Recognition of a DUF1811 family protein by a helical minibinder

A tryptophan on one of the target's helices offered a broad aromatic surface, and side chains from two helices of the starting binder gathered around it. The target was a DUF1811 family protein from Paenibacillus, and the binder was a miniprotein of 94 residues. All structures and changes in binding described here came from computer prediction, with nothing measured at the bench.

Target sequence: MNTRYSELSQEQLREEIERLEKELAKAESAWQENVIRQKAYMAKSYLMKGLQLPQGTYRVGHEPRTFQLERMNGIMAWGRWDDGEEGAVPIAALLLP

Starting binder: MKFFFRYLKNEKGYKKFKKEFSKFRRSLRKKYRETDDEDTQDEVAMALNDLRQFYREVRSGDDPESKAELVVDFLKDVLSDNLPLLGFFLSFFV

Co-folded model of the target and the binder:
């Protein structure tokens, strides 16, 4: 798909998520799974556009480490990983309380 | 994709890889600061997130050539609309 996820309708985003989940089931390596999964989180985050998450510590989907959310920008949550490194995570990958 | 990540063949090459990888990450952070396009910011942020995970895995020593191949595929997908940064990264592999 050559169209940015931010330009897709909700129905188009759901169709893309379904396609990515089918690709994920056929993935042949952990790294291929990670690539497909991250695209799916990005698409899911656009479905959740407008959701605001409070500052705090979150578990991140399919990631063994925790993430300290400090601020949001677009569909990305910015903050720090548990080793202090600055980073960003799509909001769909954060586990809501 | 069947290309060889030549920097990861030995300790000297691995040291070179770390240096070039840091340069690439700095370029992505600069792109984030310089753009006011929210979609580009999201794509760069996602790329930075995945490159962090890649760097941790490469340091573990498990089959770095296969991992480099997948990083190239990842960046082609995530940075498809940011060809100058993609071109910079691809020059690192070829």

That tryptophan, target W31, touched binder residues F54, E57, K67 and L70. The binder's third helix also crossed target M76 and W78, with an acidic cluster near its beginning facing target R4, and arginines farther along facing target E63, R65, D83 and E85. Below, residues belong to the binder unless assigned to the target. Each mutant was made from the parent sequence, meaning the best design at that point.

1. The replacements D37F and F54W were together predicted to be harmful. In the parent sequence, loop residue D37 formed a salt bridge with target R4, while F54 in the third helix rested against target W31. The mutant could not be placed reliably on the target, so the lost charge and the larger ring both remained possible causes.

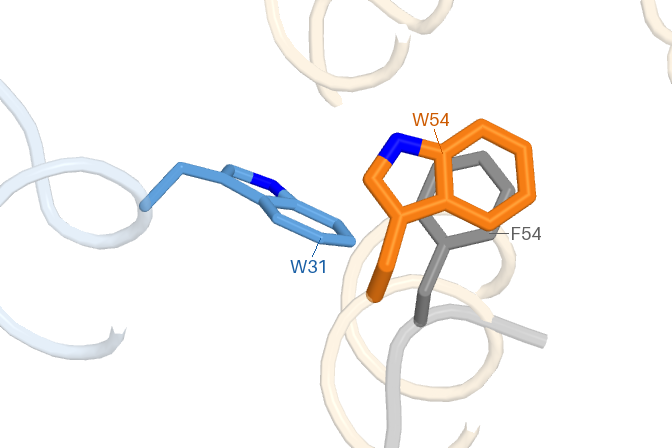
F54W beside target W31, with the old side chain in gray, the new one in orange and the target residue in blue. Here and below, any dashes link polar atoms that lie close in one sampled model; some don't hold up in repeat predictions, and the text doesn't count them.

2. Combining T40E with F54Y was also predicted to be harmful. T40, early in the third helix, had made a hydrogen bond to target R4, and tyrosine added a hydroxyl to the ring that met target W31. Glutamate might seem a natural partner for arginine, but no dependable model of the complex emerged to support that pairing.

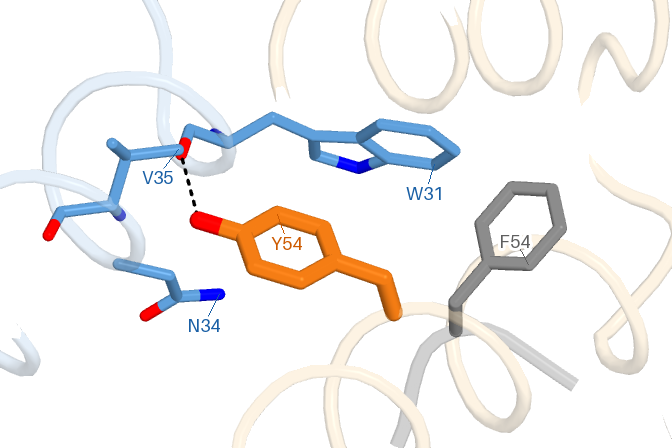
F54Y with target W31, N34 and V35.

3. The mutant carrying Q41I and D42Y came out as harmful in the prediction. Q41 had hydrogen-bonded to target N73, while D42 had done so to target Y46 and lain against target I75 and M76. The new binding arrangement was uncertain, although isoleucine cannot make a side-chain hydrogen bond and tyrosine needs much more room than aspartate.

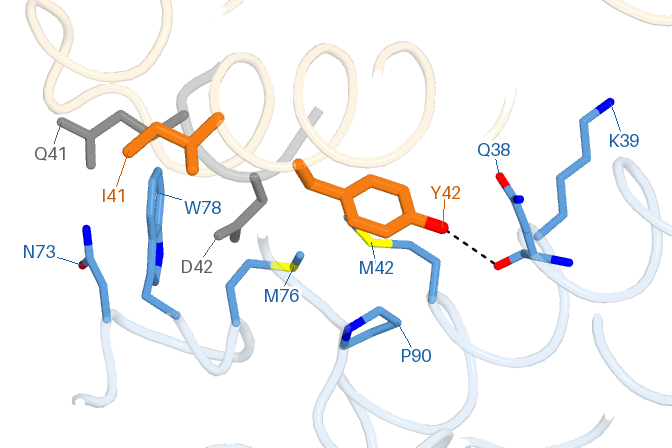
Q41I and D42Y among target residues including M42, N73, M76 and W78.

4. Y32V, Q53L and R56H were predicted to be very helpful, and this mutant became the parent sequence. In the second helix, V32 kept the tyrosine's contact with target W78 but gave up its hydrogen bond to target N73. Where Q53 had only grazed the surface, L53 settled against target W31 and Q38. H56 lost the salt bridge to target E63, but also removed a positive charge from beside target R65. Elsewhere, D42 exchanged its hydrogen bond to target Y46 for one to the backbone of target I75. Better nonpolar packing and less repulsion were plausible reasons for the gain, though their shares could not be separated.

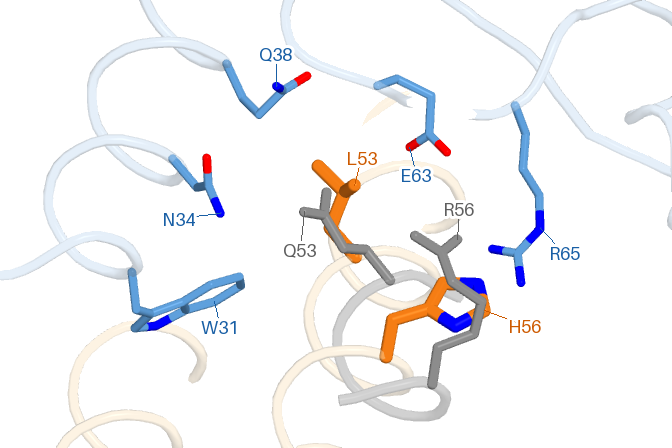
Q53L and R56H with target W31, N34, Q38, E63 and R65.

5. A45F with D77L was predicted to be severely harmful. The small A45 had fitted against target M76 and W78, and D77 in the fourth helix had paired with target K39. No trustworthy placement was found for the mutant. A phenyl ring may have been too large for such a close approach, and leucine could not sustain the salt bridge.

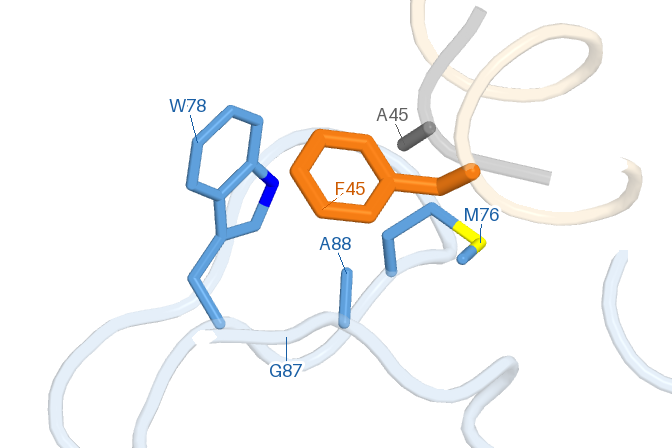
A45F with target M76, W78, G87 and A88.

6. The prediction for N49E and E57L was likewise very harmful. N49, midway along the third helix, had hydrogen-bonded to target Q38, whereas E49 merely brushed that residue and its surroundings. L57 still touched target W31, as the glutamate had, but L53 lost its own contact with the ring. An acid without a partner and disturbed packing around the tryptophan may both have contributed.

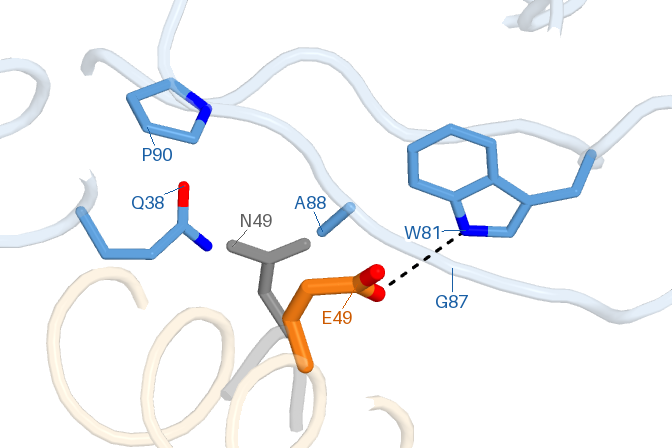
N49E with target Q38, W81, G87, A88 and P90.

7. D50E and F54L were predicted to be harmless, making little difference, and the parent sequence was retained. The longer E50 lay against target Q38, which D50 had scarcely reached, and L54 preserved the contact with target W31. In this combination, at least, position 54 did not need an aromatic ring.

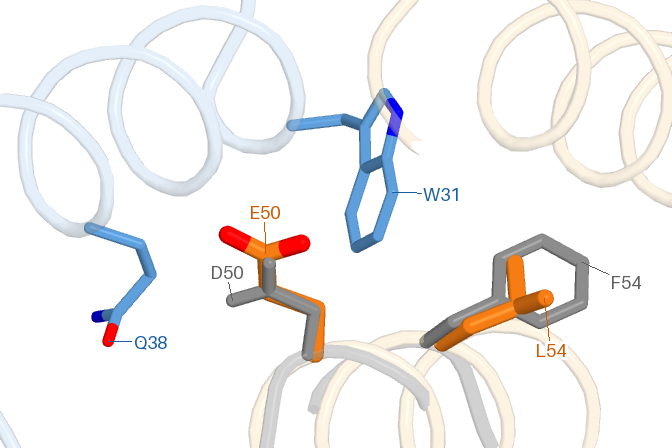
D50E and F54L beside target W31 and Q38.

8. Together, T40N, Q41F and D81V were predicted to be highly harmful. T40 and Q41 had supplied hydrogen bonds to target R4 and N73, respectively, while loop residue D81 lay at the fringe of target R4. The mutant's position on the target was unresolved. As in mutants 2 and 3, the result suggested that the polar beginning of the third helix was easily disrupted.

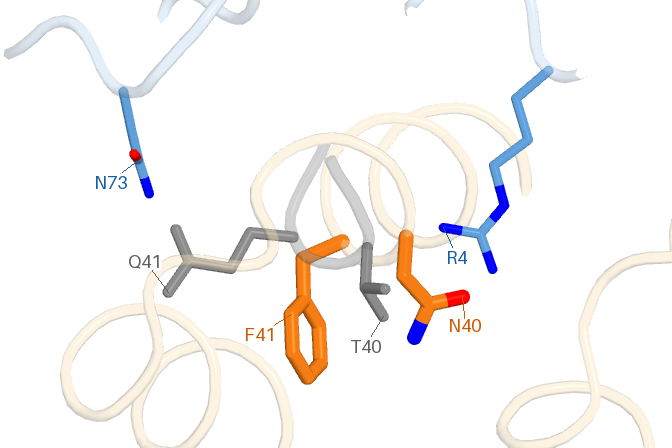
T40N and Q41F with target R4 and N73.

9. The pair R29I and A45G was predicted to be helpful, and both replacements were carried forward. I29 in the second helix leaned on target E86, which the arginine had hardly touched. G45 retained only a glancing approach to target M76 and W78. The isoleucine may have added useful packing, or removing the alanine's methyl group may have let the third helix sit more comfortably.

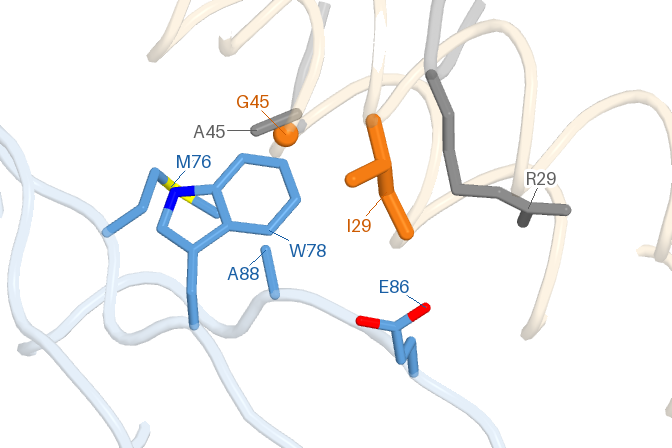
R29I and A45G with target M76, W78, E86 and A88.

10. A strongly harmful effect was predicted for D50T, R52Y and E57A. R52 had formed a salt bridge with target E63 and rested on target W81, near the like charge of target R65. Y52 kept the tryptophan contact and hydrogen-bonded to target R65, but the salt bridge was gone, as was the one between D37 and target R4. T50 lost the aspartate's faint contact with target Q38, while A57 still met target W31. Lost charge pairing was one reasonable explanation.

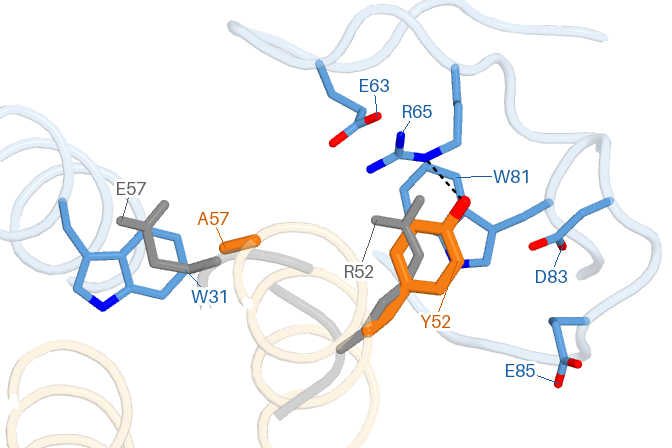
R52Y and E57A with target W31, E63, R65, W81, D83 and E85.

11. R52W and V71L were predicted to be harmful. W52 spread across target E63, R65 and W81, but had no charge to replace the arginine's salt bridge. In the fourth helix, V71 had touched target W31, whereas the larger L71 made no lasting contact. Either loss could have outweighed the added aromatic surface.

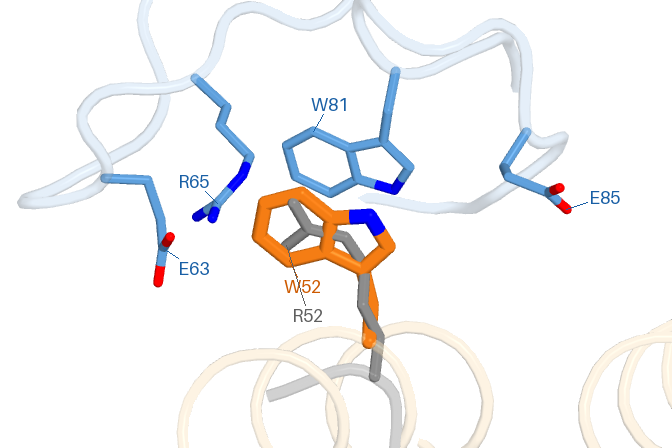
R52W among target E63, R65, W81 and E85.

12. With E38A, R52H and L53H, the predicted effect was again harmful. Alanine removed E38's salt bridge to target K49 and its contact with target G74. H52 hydrogen-bonded to target E63 and W81, and H53 stayed against target W31 while adding a hydrogen bond to target Q38. These new bonds apparently did not compensate for the lost salt bridges and the more polar side chain at position 53.

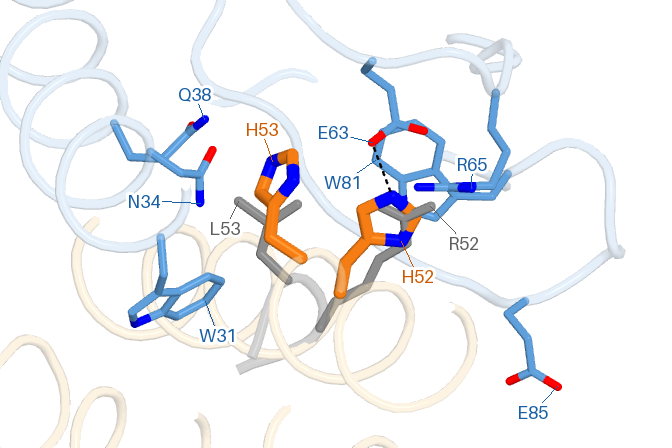
R52H and L53H with target residues including W31, Q38, E63 and W81.

13. G45A and H56R, both returns to starting residues, were predicted to be harmful. A45 regained its packing against target M76 and W78, and R56 exchanged the histidine's hydrogen bond to target R65 for a salt bridge with target E63. These seemingly favorable contacts did not explain the result. It did agree with mutants 4 and 9, suggesting that G45, H56 or both had contributed to the earlier gains.

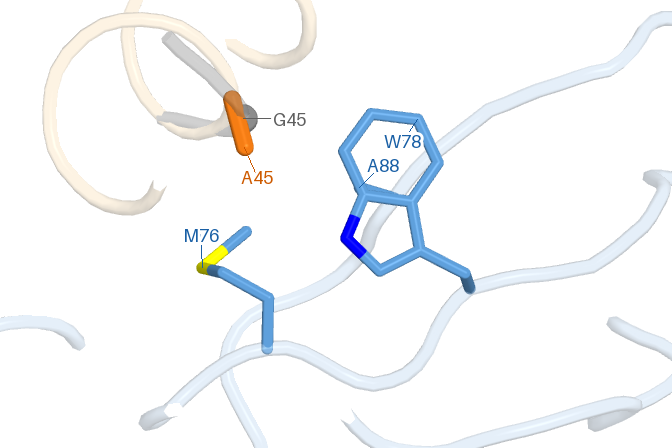
G45A beside target M76, W78 and A88.

14. The combination of D42L and L48Y was predicted to be very harmful. D42 had nestled against target G74, I75 and M76, hydrogen-bonding to the backbone of target I75, and L48 had contacted target W78. The mutant yielded no convincing complex. Leucine may have left a target backbone group without its partner, or tyrosine may have fitted poorly beside the tryptophan.

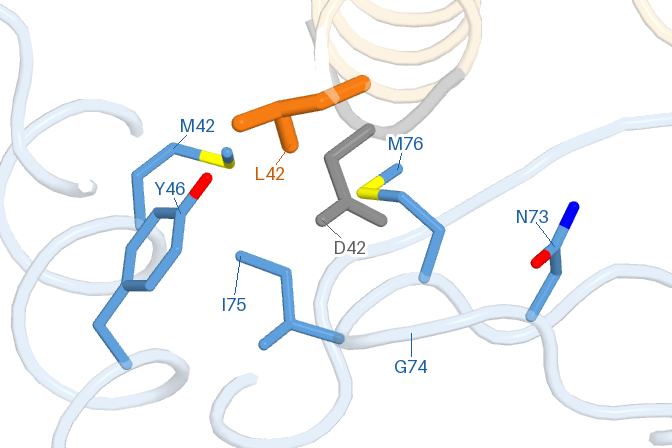
D42L with target M42, Y46, N73, G74, I75 and M76.

15. For F21V with E57L, the prediction was severely harmful. Neither residue at position 21, in the second helix, made sustained contact with the target, and L57 remained against target W31. Farther away, however, D37, D39 and D42 lost interactions with target R4, S6 and G74, respectively. The local contacts offered no explanation, although shrinking F21 might have altered the binder's own packing. Every mutant that replaced E57 fared much worse, but each carried other changes too.

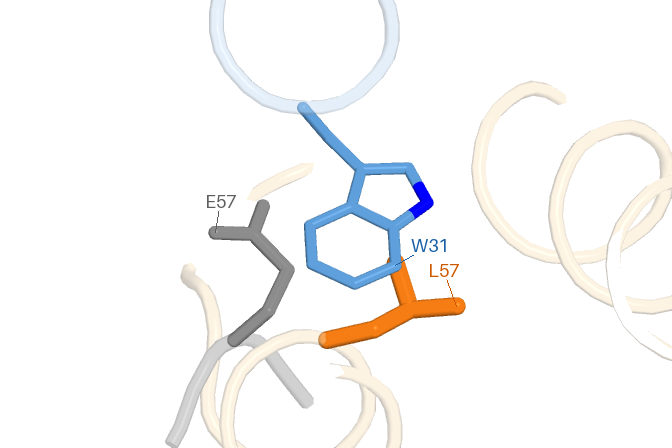
E57L beside target W31.

16. R52H, L53I and F54Y were jointly predicted to be harmful. H52 again made hydrogen bonds to target E63 and W81 in place of the arginine's salt bridge. I53 kept the contact with target Q38 but no longer reached target W31, while Y54 stayed on that ring. Isoleucine branches closer to the backbone than leucine, so shape at position 53 may have mattered alongside charge at position 52.

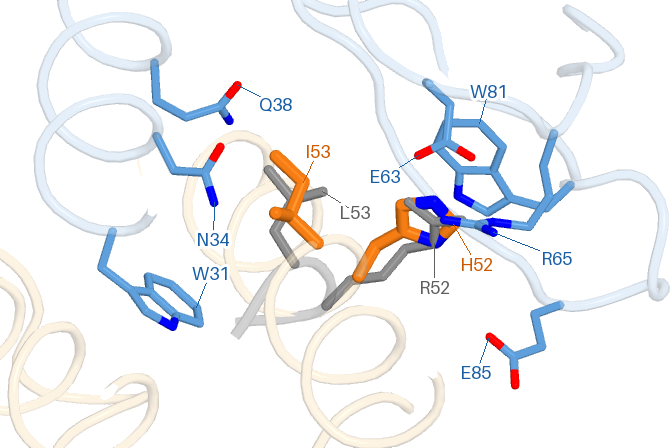
R52H and L53I with target residues including W31, Q38, E63, R65 and W81.

17. Introducing L48A, K67H and F74W was predicted to be highly harmful. A48 fell short of target W78, which the leucine had touched. In the fourth helix, H67 still packed against and hydrogen-bonded to target W31, while W74 kept the phenylalanine's contacts with target V35 and K39 but lost target Q38. Poorer packing at position 48 or 74 was a plausible cause.

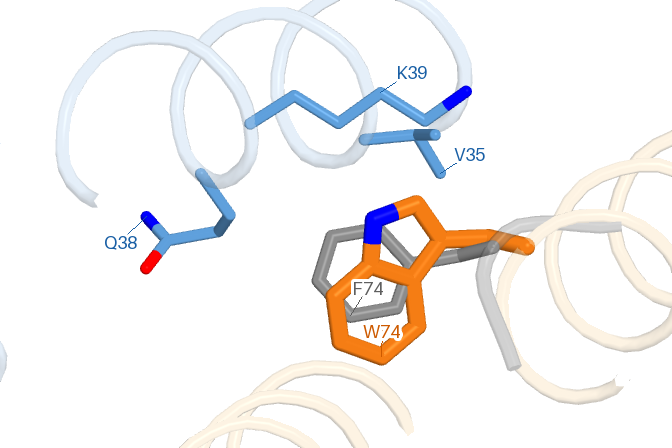
F74W with target V35, Q38 and K39.

18. N49R and D50M were predicted to be helpful, and both entered the parent sequence. R49 gave up the asparagine's hydrogen bond to target Q38, formed a salt bridge with target E63 and lay against target W81. R52 in turn switched from target E63 to target D83. M50 reached target W31, V35 and Q38, where aspartate had made almost no contact. The gain probably reflected fuller pairing with the acidic patch, a flexible nonpolar chain beside the tryptophan, or both.

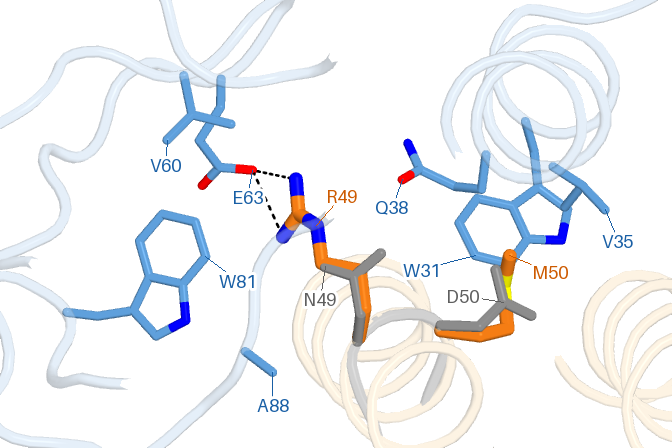
N49R and D50M with target residues including W31, V35, Q38, E63 and W81.

Mutant 18 was the best design overall, carrying R29I, Y32V, A45G, N49R, D50M, Q53L and R56H. Its interface was modelled with confidence, and its predicted binding was far better than that of the starting design.

Final binder: MKFFFRYLKNEKGYKKFKKEFSKFRRSLIKKVRETDDEDTQDEVGMALRMLRLFYHEVRSGDDPESKAELVVDFLKDVLSDNLPLLGFFLSFFV

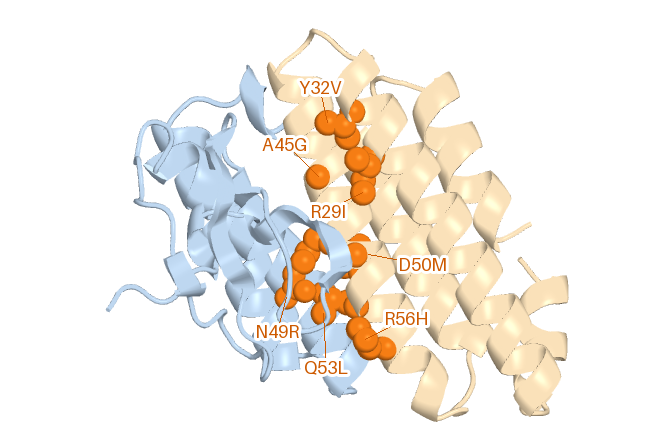
The whole final complex, with the target in pale blue, the binder in pale orange and side chains that differ from the start as orange spheres.

Because replacements always came in groups, the preferences at individual positions were inferences. Around target W31, V35 and Q38, the predictions favored nonpolar side chains of suitable reach: methionine at 50, leucine at 53, phenylalanine or possibly leucine at 54, and phenylalanine at 74. The unaltered M46 spanned target M42, M76 and P90, while V32 and L48 covered target W78 and I29 met target E86. Glycine was favored at 45, where the helix passed close to the target's strands.

At the polar edges, the predictions favored arginines at 49 and 52, lying against target W81 and pairing with the patch formed by target E63, D83 and E85, together with histidine at 56. They also favored keeping the acids at 37, 38, 39, 43, 77 and 81 opposite target R4, K39 and K49, and the hydrogen bonds of T40, Q41 and D42. The changes to avoid, on this computed evidence, were hydrophobic replacements in that polar network, bulk at 45, an acid at 49, loss of the positive charge at 52, larger rings at 54, and replacement of L48 or E57.